# A minibinder interface, mutation by mutation

The target was Regulation of enolase protein 1 (concanavalin A-like superfamily) from Hyphomicrobiales.

Target sequence: MTIDLHGLEEAEWLNEPPFWQRTPAGLVLETGERTDFWRGTYYGFDHRDGHFLGASVTDDFCATVTFEADYSVLYDQAGLMLRRDDETWVKAGIELTDGAAHFSVVVTRGGRSDWSAVRVPAVAGPQSIRLTRVRDAVLVHFLAAPGQWRFLRLADFSTDGALRVGPMACSPQRAGLKVRFLSFVLTPPAADPLHDPAGEGGVTA

Starting binder sequence: GKLRISDFSPNPLAYMVYMAAYKPESVSDETKDLLRDVLKEPSLKEAIKTALEKQFEEEVDIDEIYDKLREALQ

Structure prediction before any mutation:
């Protein structure tokens, strides 16, 4: 039996979803009404009510999540989050916008959010996101094809204090987004986390 | 400076209208002030409806949305 949610045994909810359960196949949840994480930028919105199941981390780490969701409404999203507090966090995952799924990263520093997105060529089945915290940085990769991790974001994350990392989900324009987290794994960072985030010593041409 | 209608195209205005109508507690006072100005420009209503319907890919009840917005901005 594969340990699919390794590291979440002592995790705690921020904004507990109205429905969730652990099953042999992973963690399932349904989102609450009009939930999101966003601080200020562009729209003047201050959303702090997305769902986040966070495990404490004290050292550098690499978090890898594999998940799927029934995305159907603008800004439906699922993935993972690294959070210190309401002012300092990163969320990364799949987000539905412009009629298509995107790999999405939002970094919030000083209570102000930014947003990066790249269109997913095809969303069929589970997707995987990897977030690596190393020194003063966070790196985000996504699994573009079997064995092919693609770099999406390097962000300054020079902050101290207690951090938590884990599954995240939001549905800013509705309730009841069904999300299934099939695996979550915490490991030490790879030796070359920017260019070889899986630590497999990939061959470059 | 103060947010002005001319600073925005219809798509972001439409989303601001929607969010203020249904989740006003998460919308800043600065954005609410902009939306009071939007309500004073009745010609914008059809453009906002069109933008929301394109974003949601379904029909919206713009009159209901505007009624909720007026209530939220009081």
């Amino acid at each position: 039996m594969t340990i699919d949610l390794h590291g979440l045994e002592e995790a705690e909810w921020l904004n507990e979803p109205p429905f969730w359960q652990r099953t042999p196949a992973g963690l399932v949840l349904e989102t609450g009404e009009r939930t999101d994480f966003w601080r200020g930028t562009y729209y003047g919105f201050d959303h702090r009510d997305g769902h986040f199941l966070g495990a404490s981390v004290t050292d550098d780490f690499c978090a890898t999540v594999t998940f799927e969701a029934d995305y159907s409404v603008l800004y439906d999203q699922a993935g993972l989050m690294l959070r210190r507090d309401d002012e300092t966090w990163v969320k990364a995952g799949i987000e539905l916008t412009d009629g298509a799924a995107h790999f999405s990263v939002v970094v919030t520093r000083g209570g102000r959010s930014d947003w990066s997105a790249v269109r997913v060529p095809a969303v069929a089945g589970p997707q995987s996101i990897r977030l690596t915290r190393v020194r003063d940085a966070v790196l985000v990769h996504f699994l573009a094809a079997p064995g092919q991790w693609r770099f999406l974001r390097l962000a300054d994350f020079s902050t101290d204090g207690a951090l938590r990392v884990g599954p995240m989900a939001c549905s800013p324009q509705r309730a009841g987004l069904k999300v299934r987290f099939l695996s979550f794994v915490l490991t030490p960072p790879a030796a070359d986390p920017l260019h070889d985030p899986a630590g497999e010593g990939g061959v470059t041409a | 400076g103060k947010l002005r209608i001319s600073d925005f195209s219809p798509n972001p205005l439409a989303y601001m209208v929607y969010m203020a109508a249904y989740k006003p507690e998460s919308v800043s006072d600065e954005t609410k002030d902009l939306l009071r100005d939007v309500l004073k420009e009745p010609s914008l209503k059809e453009a906002i409806k069109t933008a929301l319907e394109k974003q949601f890919e379904e029909e919206v009840d713009i009159d209901e949305i505007y009624d909720k917005l007026r209530e939220a901005l009081q």

Every complex described here was modeled, and every binding outcome is a prediction drawn from those models rather than a measurement.

## The target loops bearing Arg34 and Gln173

The first candidate changed binder tyrosine 22 to threonine, in helix 1, and was a poorer predicted binder than the starting design. Tyr22 had rested against target Arg34, a contact that the shorter threonine probably could not reach, although the mutant could not be placed reliably. The starting design remained the reference, meaning the best design so far and the basis of the next candidate.

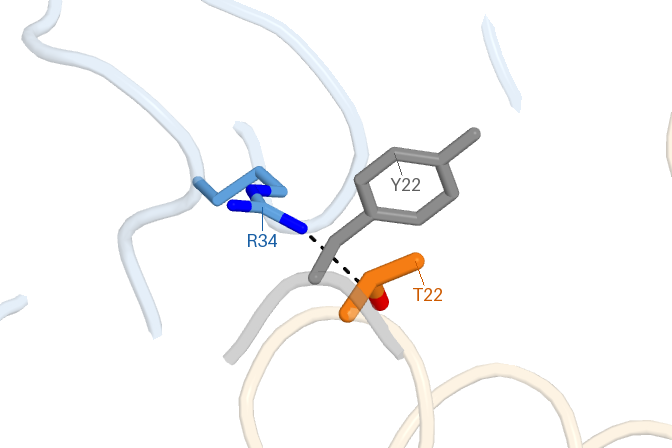
Binder tyrosine 22 to threonine near target Arg34, with the old side chain in gray, the new one in orange and the target in blue. Here and below, any dashes link polar atoms that lie close in one sampled model; only those that persist from model to model count as bonds in the text.

With binder phenylalanine 56 changed to lysine, in helix 3, computed binding went up sharply. The ring had lain against target Leu74 and Gln173, whereas lysine hydrogen-bonded to the Gln173 backbone. Binder Gln55 also gained hydrogen bonds to Gln173 and the Leu74 backbone. A flexible donor apparently suited these loops better than a rigid ring. This candidate became the reference.

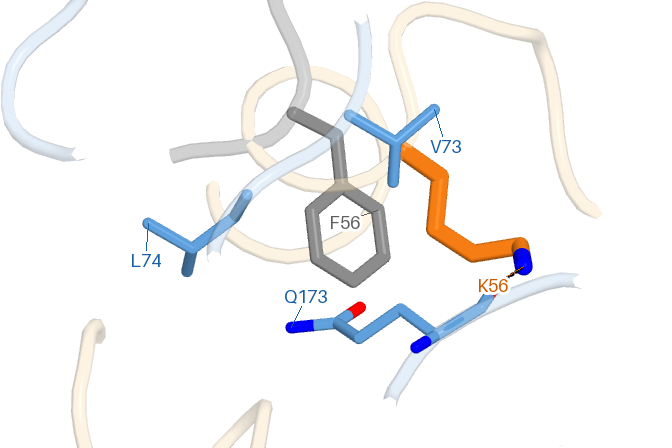
Binder phenylalanine 56 to lysine, beside target Val73, Leu74 and Gln173.

## The aromatic patch around target Phe45

Two mutations in binder helix 1, tyrosine 15 to serine and methionine 16 to isoleucine, together scored far below the reference and were dropped. Both original residues had touched target Tyr43 and Phe45, with Tyr15 also reaching target Tyr75 and Gln173. No dependable binding arrangement emerged. Poorer coverage of the aromatic rings was a plausible cause, but neither mutation could be blamed individually.

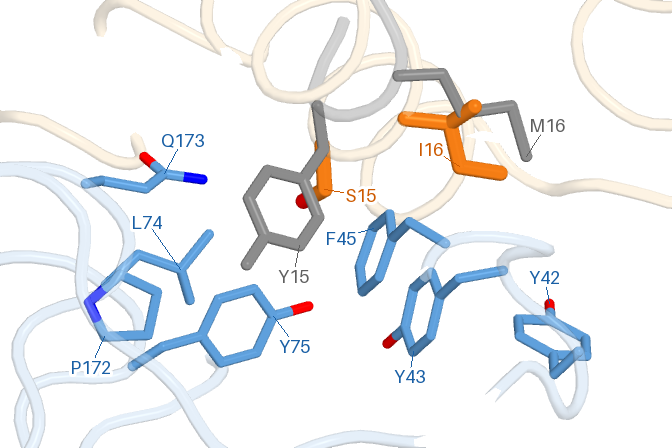
Binder tyrosine 15 to serine and methionine 16 to isoleucine, facing target Tyr43, Phe45, Tyr75 and Gln173.

Changing binder tyrosine 15 to tryptophan greatly decreased predicted affinity, so tyrosine stayed. Tryptophan kept the contacts with target Tyr43, Phe45, Tyr75 and Gln173 and added target Pro172. These contacts did not explain the loss, though the larger ring may have fitted the space awkwardly.

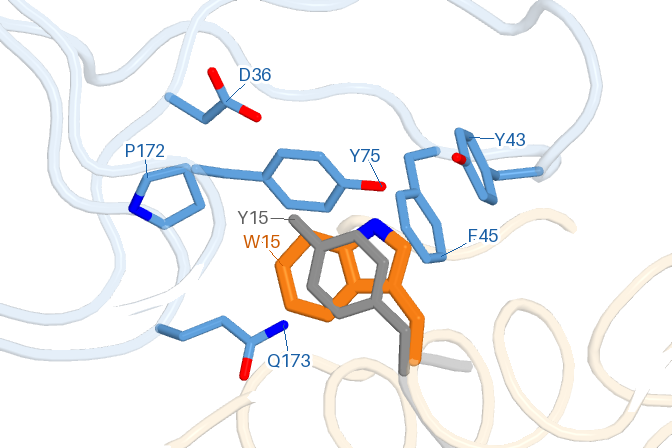
Binder tyrosine 15 to tryptophan, among target Tyr43, Phe45, Tyr75, Pro172 and Gln173.

Valine 27 to alanine, in the binder loop after helix 1, was predicted to improve binding. Alanine still touched target Phe45, and binder Ala20 and Thr31 now met that ring too, while binder Tyr15 lost contact with it. Binder Lys23 also settled against target Arg34. Removing valine's branches may have let its neighbors sit closer to the target. Ala27 joined Lys56 in the reference.

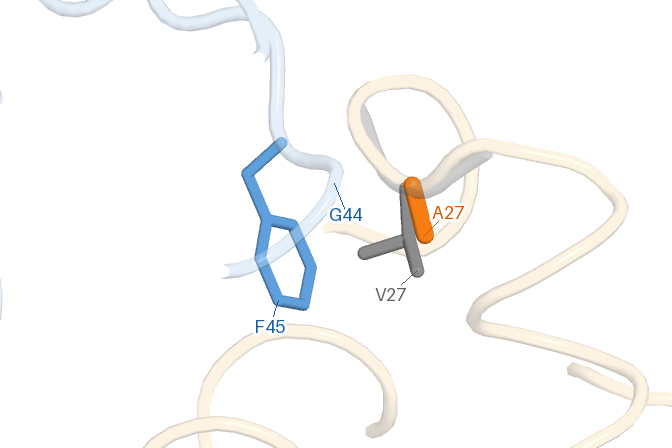
Binder valine 27 to alanine, next to target Gly44 and Phe45.

## Binder positions 18 and 56

The candidate carrying tyrosine 18 to aspartate, in binder helix 1, scored below the reference and was set aside. Tyr18 had lain against target Arg34 and Gln173, hydrogen-bonding to the former and to the backbone of the latter. Aspartate offered only a salt bridge to Arg34, and binder Lys56 now sat near that same positive charge. The ion pair seemingly could not replace a ring spanning both loops.

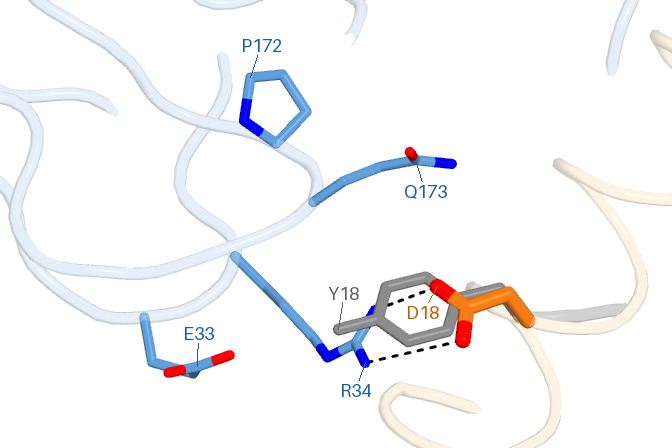
Binder tyrosine 18 to aspartate, near target Arg34 and Gln173.

When binder tyrosine 18 to aspartate was combined with lysine 56 to tyrosine, computed binding went down steeply. Asp18 formed a salt bridge with target Arg34 and a hydrogen bond with target Gln173. Tyr56 hydrogen-bonded to Arg34 and touched target Val73 and Gln173, but lacked lysine's bond to the Gln173 backbone. Since Asp18 alone had cost less, Tyr56 probably added to the damage. Neither was kept.

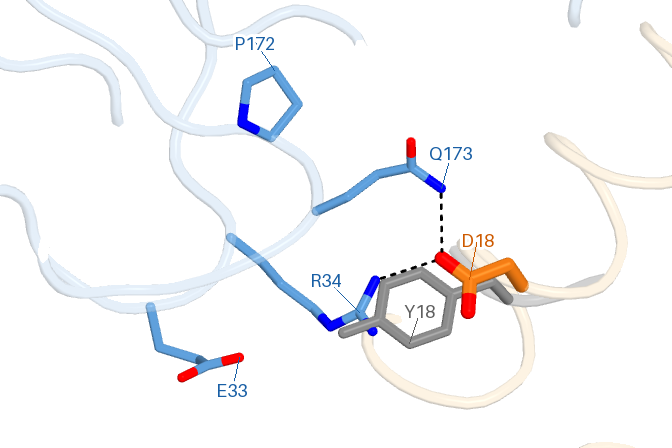
Binder tyrosine 18 to aspartate in the double mutant, with target Glu33, Arg34, Pro172 and Gln173.

Binder lysine 56 to histidine gave a poorer predicted binder, leaving the reference unchanged. Histidine hydrogen-bonded to the side chain of target Gln173 instead of its backbone. Meanwhile, binder Gln55 lost its backbone bond with target Leu74, and binder Tyr18 no longer leaned on target Arg34. The shorter, stiffer side chain may have shifted the surrounding contacts.

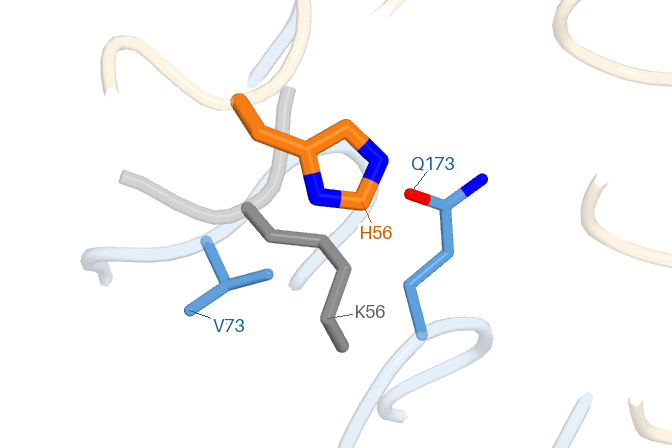
Binder lysine 56 to histidine, beside target Val73 and Gln173.

Binder lysine 56 to arginine, together with glutamate 57 to asparagine in the adjoining loop, increased predicted affinity. Arginine preserved the hydrogen bond to the backbone of target Gln173 and also packed against that residue, as its flat guanidinium group is well suited to do. Position 57 only grazed target Ser72 before and after. The contacts pointed toward arginine, but removing a negative charge could also have mattered. Both mutations entered the reference.

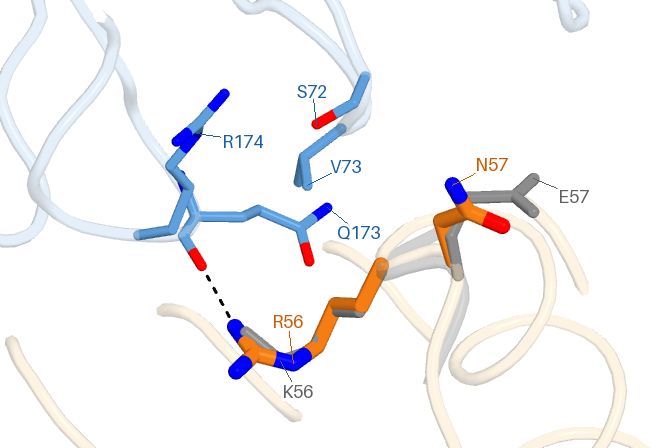
Binder lysine 56 to arginine and glutamate 57 to asparagine, with target Ser72, Val73, Gln173 and Arg174.

## The target segment from Tyr42 to Asp49

Methionine 16 to arginine, in binder helix 1, was predicted to impair binding severely and was discarded. Methionine had nestled against target Tyr43 and Phe45, while the mutant's position on the target was uncertain. A charged group was presumably a poor substitute for a nonpolar chain in this spot.

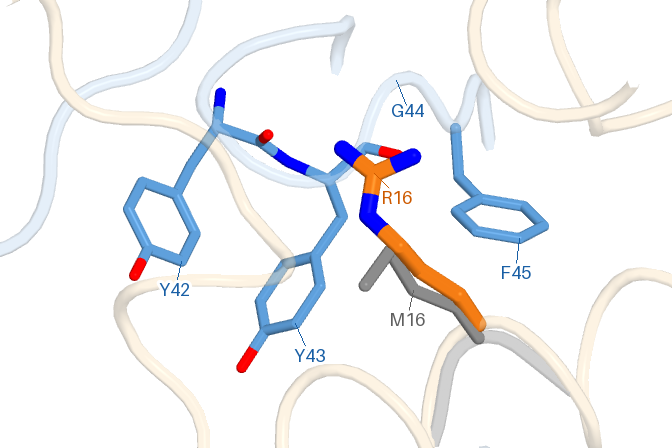
Binder methionine 16 to arginine, overlaid on the reference's pose near target Tyr43 and Phe45.

The next candidate paired phenylalanine 8 to leucine, in a binder loop, with methionine 19 to aspartate, in helix 1. It scored far below the reference, which was retained. Phe8 had touched target Tyr42, but leucine found no lasting partner. Asp19 kept methionine's contact with target Phe45 and added a hydrogen bond to target His47, while binder Met16 and Ala20 came away from Phe45. Either the lost ring or the new charge amid nonpolar packing could have been responsible.

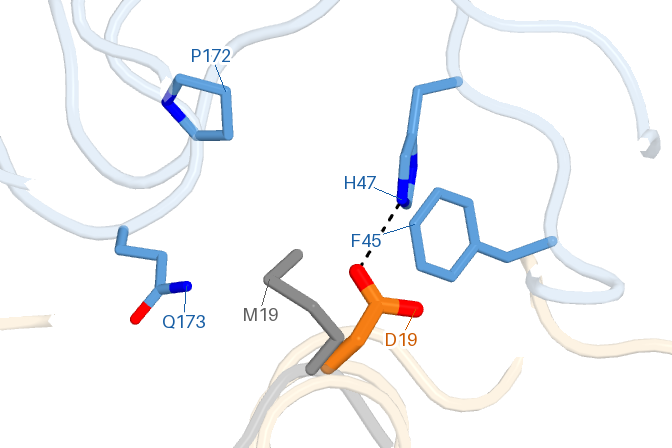
Binder methionine 19 to aspartate, near target Phe45 and His47.

Serine 26 to isoleucine, in a binder loop, combined with arginine 56 to leucine, left computed binding about level, and neither was adopted. Ile26 kept serine's backbone hydrogen bond with target Asp46 and added packing against target Phe45, Asp46 and His47. Leu56 still touched target Gln173 but lost the hydrogen bond to its backbone. A gain may have offset a loss, or both mutations may have been nearly neutral.

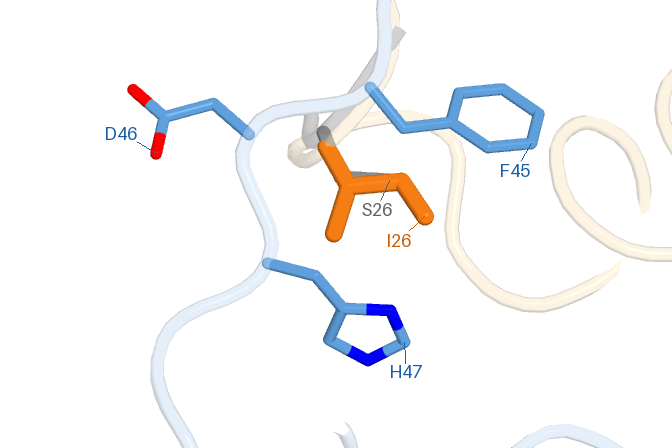
Binder serine 26 to isoleucine, alongside target Phe45, Asp46 and His47.

Mutating lysine 23 to asparagine, just beyond binder helix 1, produced a far poorer predicted binder. Lysine had formed a salt bridge with target Asp49 and hydrogen bonds to target His47 and the Arg34 backbone, while lying against Arg34 and His47. Asparagine merely brushed His47 and Asp49, probably because it lacked both the reach and the charge. Lys23 stayed.

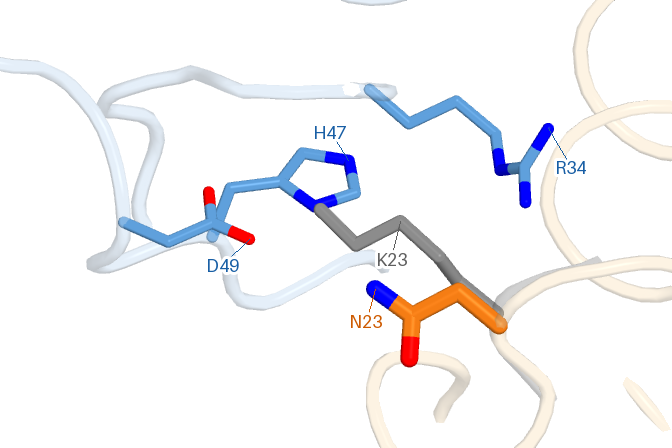
Binder lysine 23 to asparagine, with target Arg34, His47 and Asp49.

## Around target Leu74, Tyr75 and Gln173

Leucine 52 to phenylalanine, in binder helix 3, decreased predicted affinity by a wide margin and was not kept. Leucine had only skimmed target Gln173, and phenylalanine made no consistent target contact. However, binder Gln55 lost its hydrogen bonds to target Leu74 and Gln173. The effect was likely indirect, with the bulkier ring altering how the helix was seated.

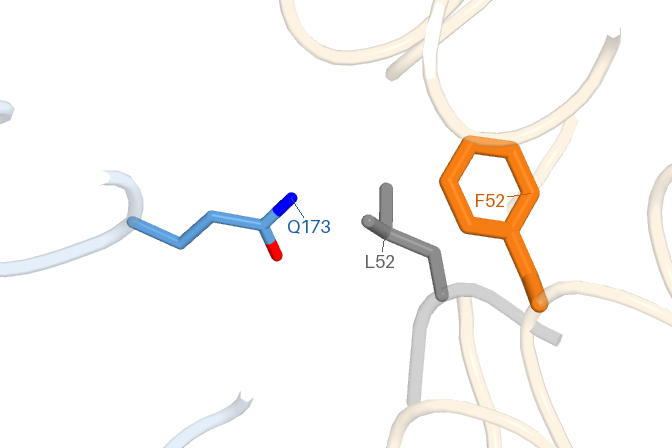
Binder leucine 52 to phenylalanine, near target Gln173.

With binder tyrosine 15 to threonine and tyrosine 18 to histidine, computed binding went down heavily, and the reference stood. In the reference, Tyr15 touched target Tyr43 and Tyr75 and hydrogen-bonded to target His47, whereas threonine reached only Tyr43. His18 kept a hydrogen bond to target Arg34 but lost tyrosine's packing there and its hold on target Gln173. Both smaller residues gave up contacts, so either or both may have contributed.

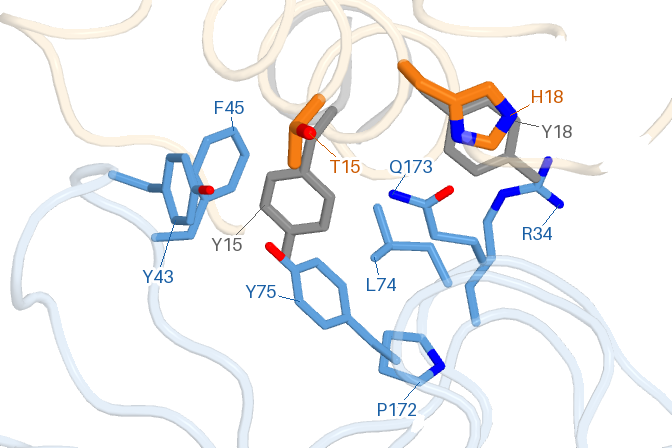
Binder tyrosine 15 to threonine and tyrosine 18 to histidine, facing target Arg34, Tyr43, Tyr75 and Gln173.

Binder arginine 56 to proline was predicted to impair binding and was not carried forward. Proline traded arginine's contacts with target Gln173 for a backbone hydrogen bond with target Leu74 and packing against target Leu96 and Gly99. Binder Phe8 left target Tyr42, and binder Tyr18 and Lys23 lost their packing against target Arg34. The binder appeared to have shifted toward a neighboring surface at the expense of its earlier fit.

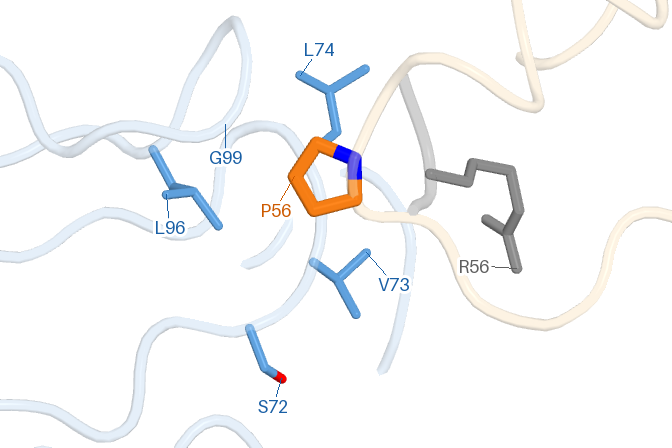
Binder arginine 56 to proline, with the reference overlaid on the new pose near target Leu74, Leu96 and Gly99.

## The whole interface

The best design overall was the ninth candidate, a far better predicted binder than the start, with a confidently modeled interface. Its net mutations were valine 27 to alanine, phenylalanine 56 to arginine and glutamate 57 to asparagine.

Final binder sequence: GKLRISDFSPNPLAYMVYMAAYKPESASDETKDLLRDVLKEPSLKEAIKTALEKQRNEEVDIDEIYDKLREALQ

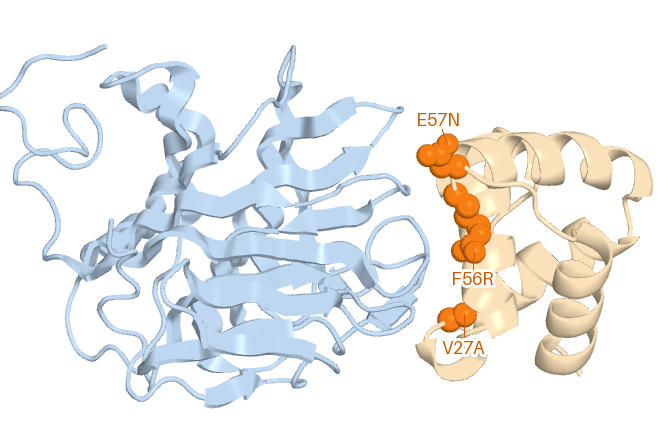
The final complex, with the target in pale blue, the binder in pale orange and side chains differing from the start as orange spheres.

The predictions favored a binder whose first helix covered target Tyr43, Phe45 and Tyr75 with tyrosine at 15 and methionine at 16, and probably a nonpolar residue at 19. Tyrosines at binder positions 18 and 22 suited target Arg34, and a long, positive lysine at 23 suited target His47 and Asp49. In the following binder loop, a small residue was preferred at 27, flanked by backbone hydrogen bonds to target Asp46 and Gly44.

In binder helix 3, the models favored leucine at 52 and a flexible side chain at 56. Arginine reaching the backbone of target Gln173 did best alongside binder Asn57, although leucine roughly matched it when paired with binder Ile26. The predictions argued against rings at 52 or 56, tryptophan at 15, shortening the interface tyrosines or Lys23, and charge at 16 or, less certainly, at 19.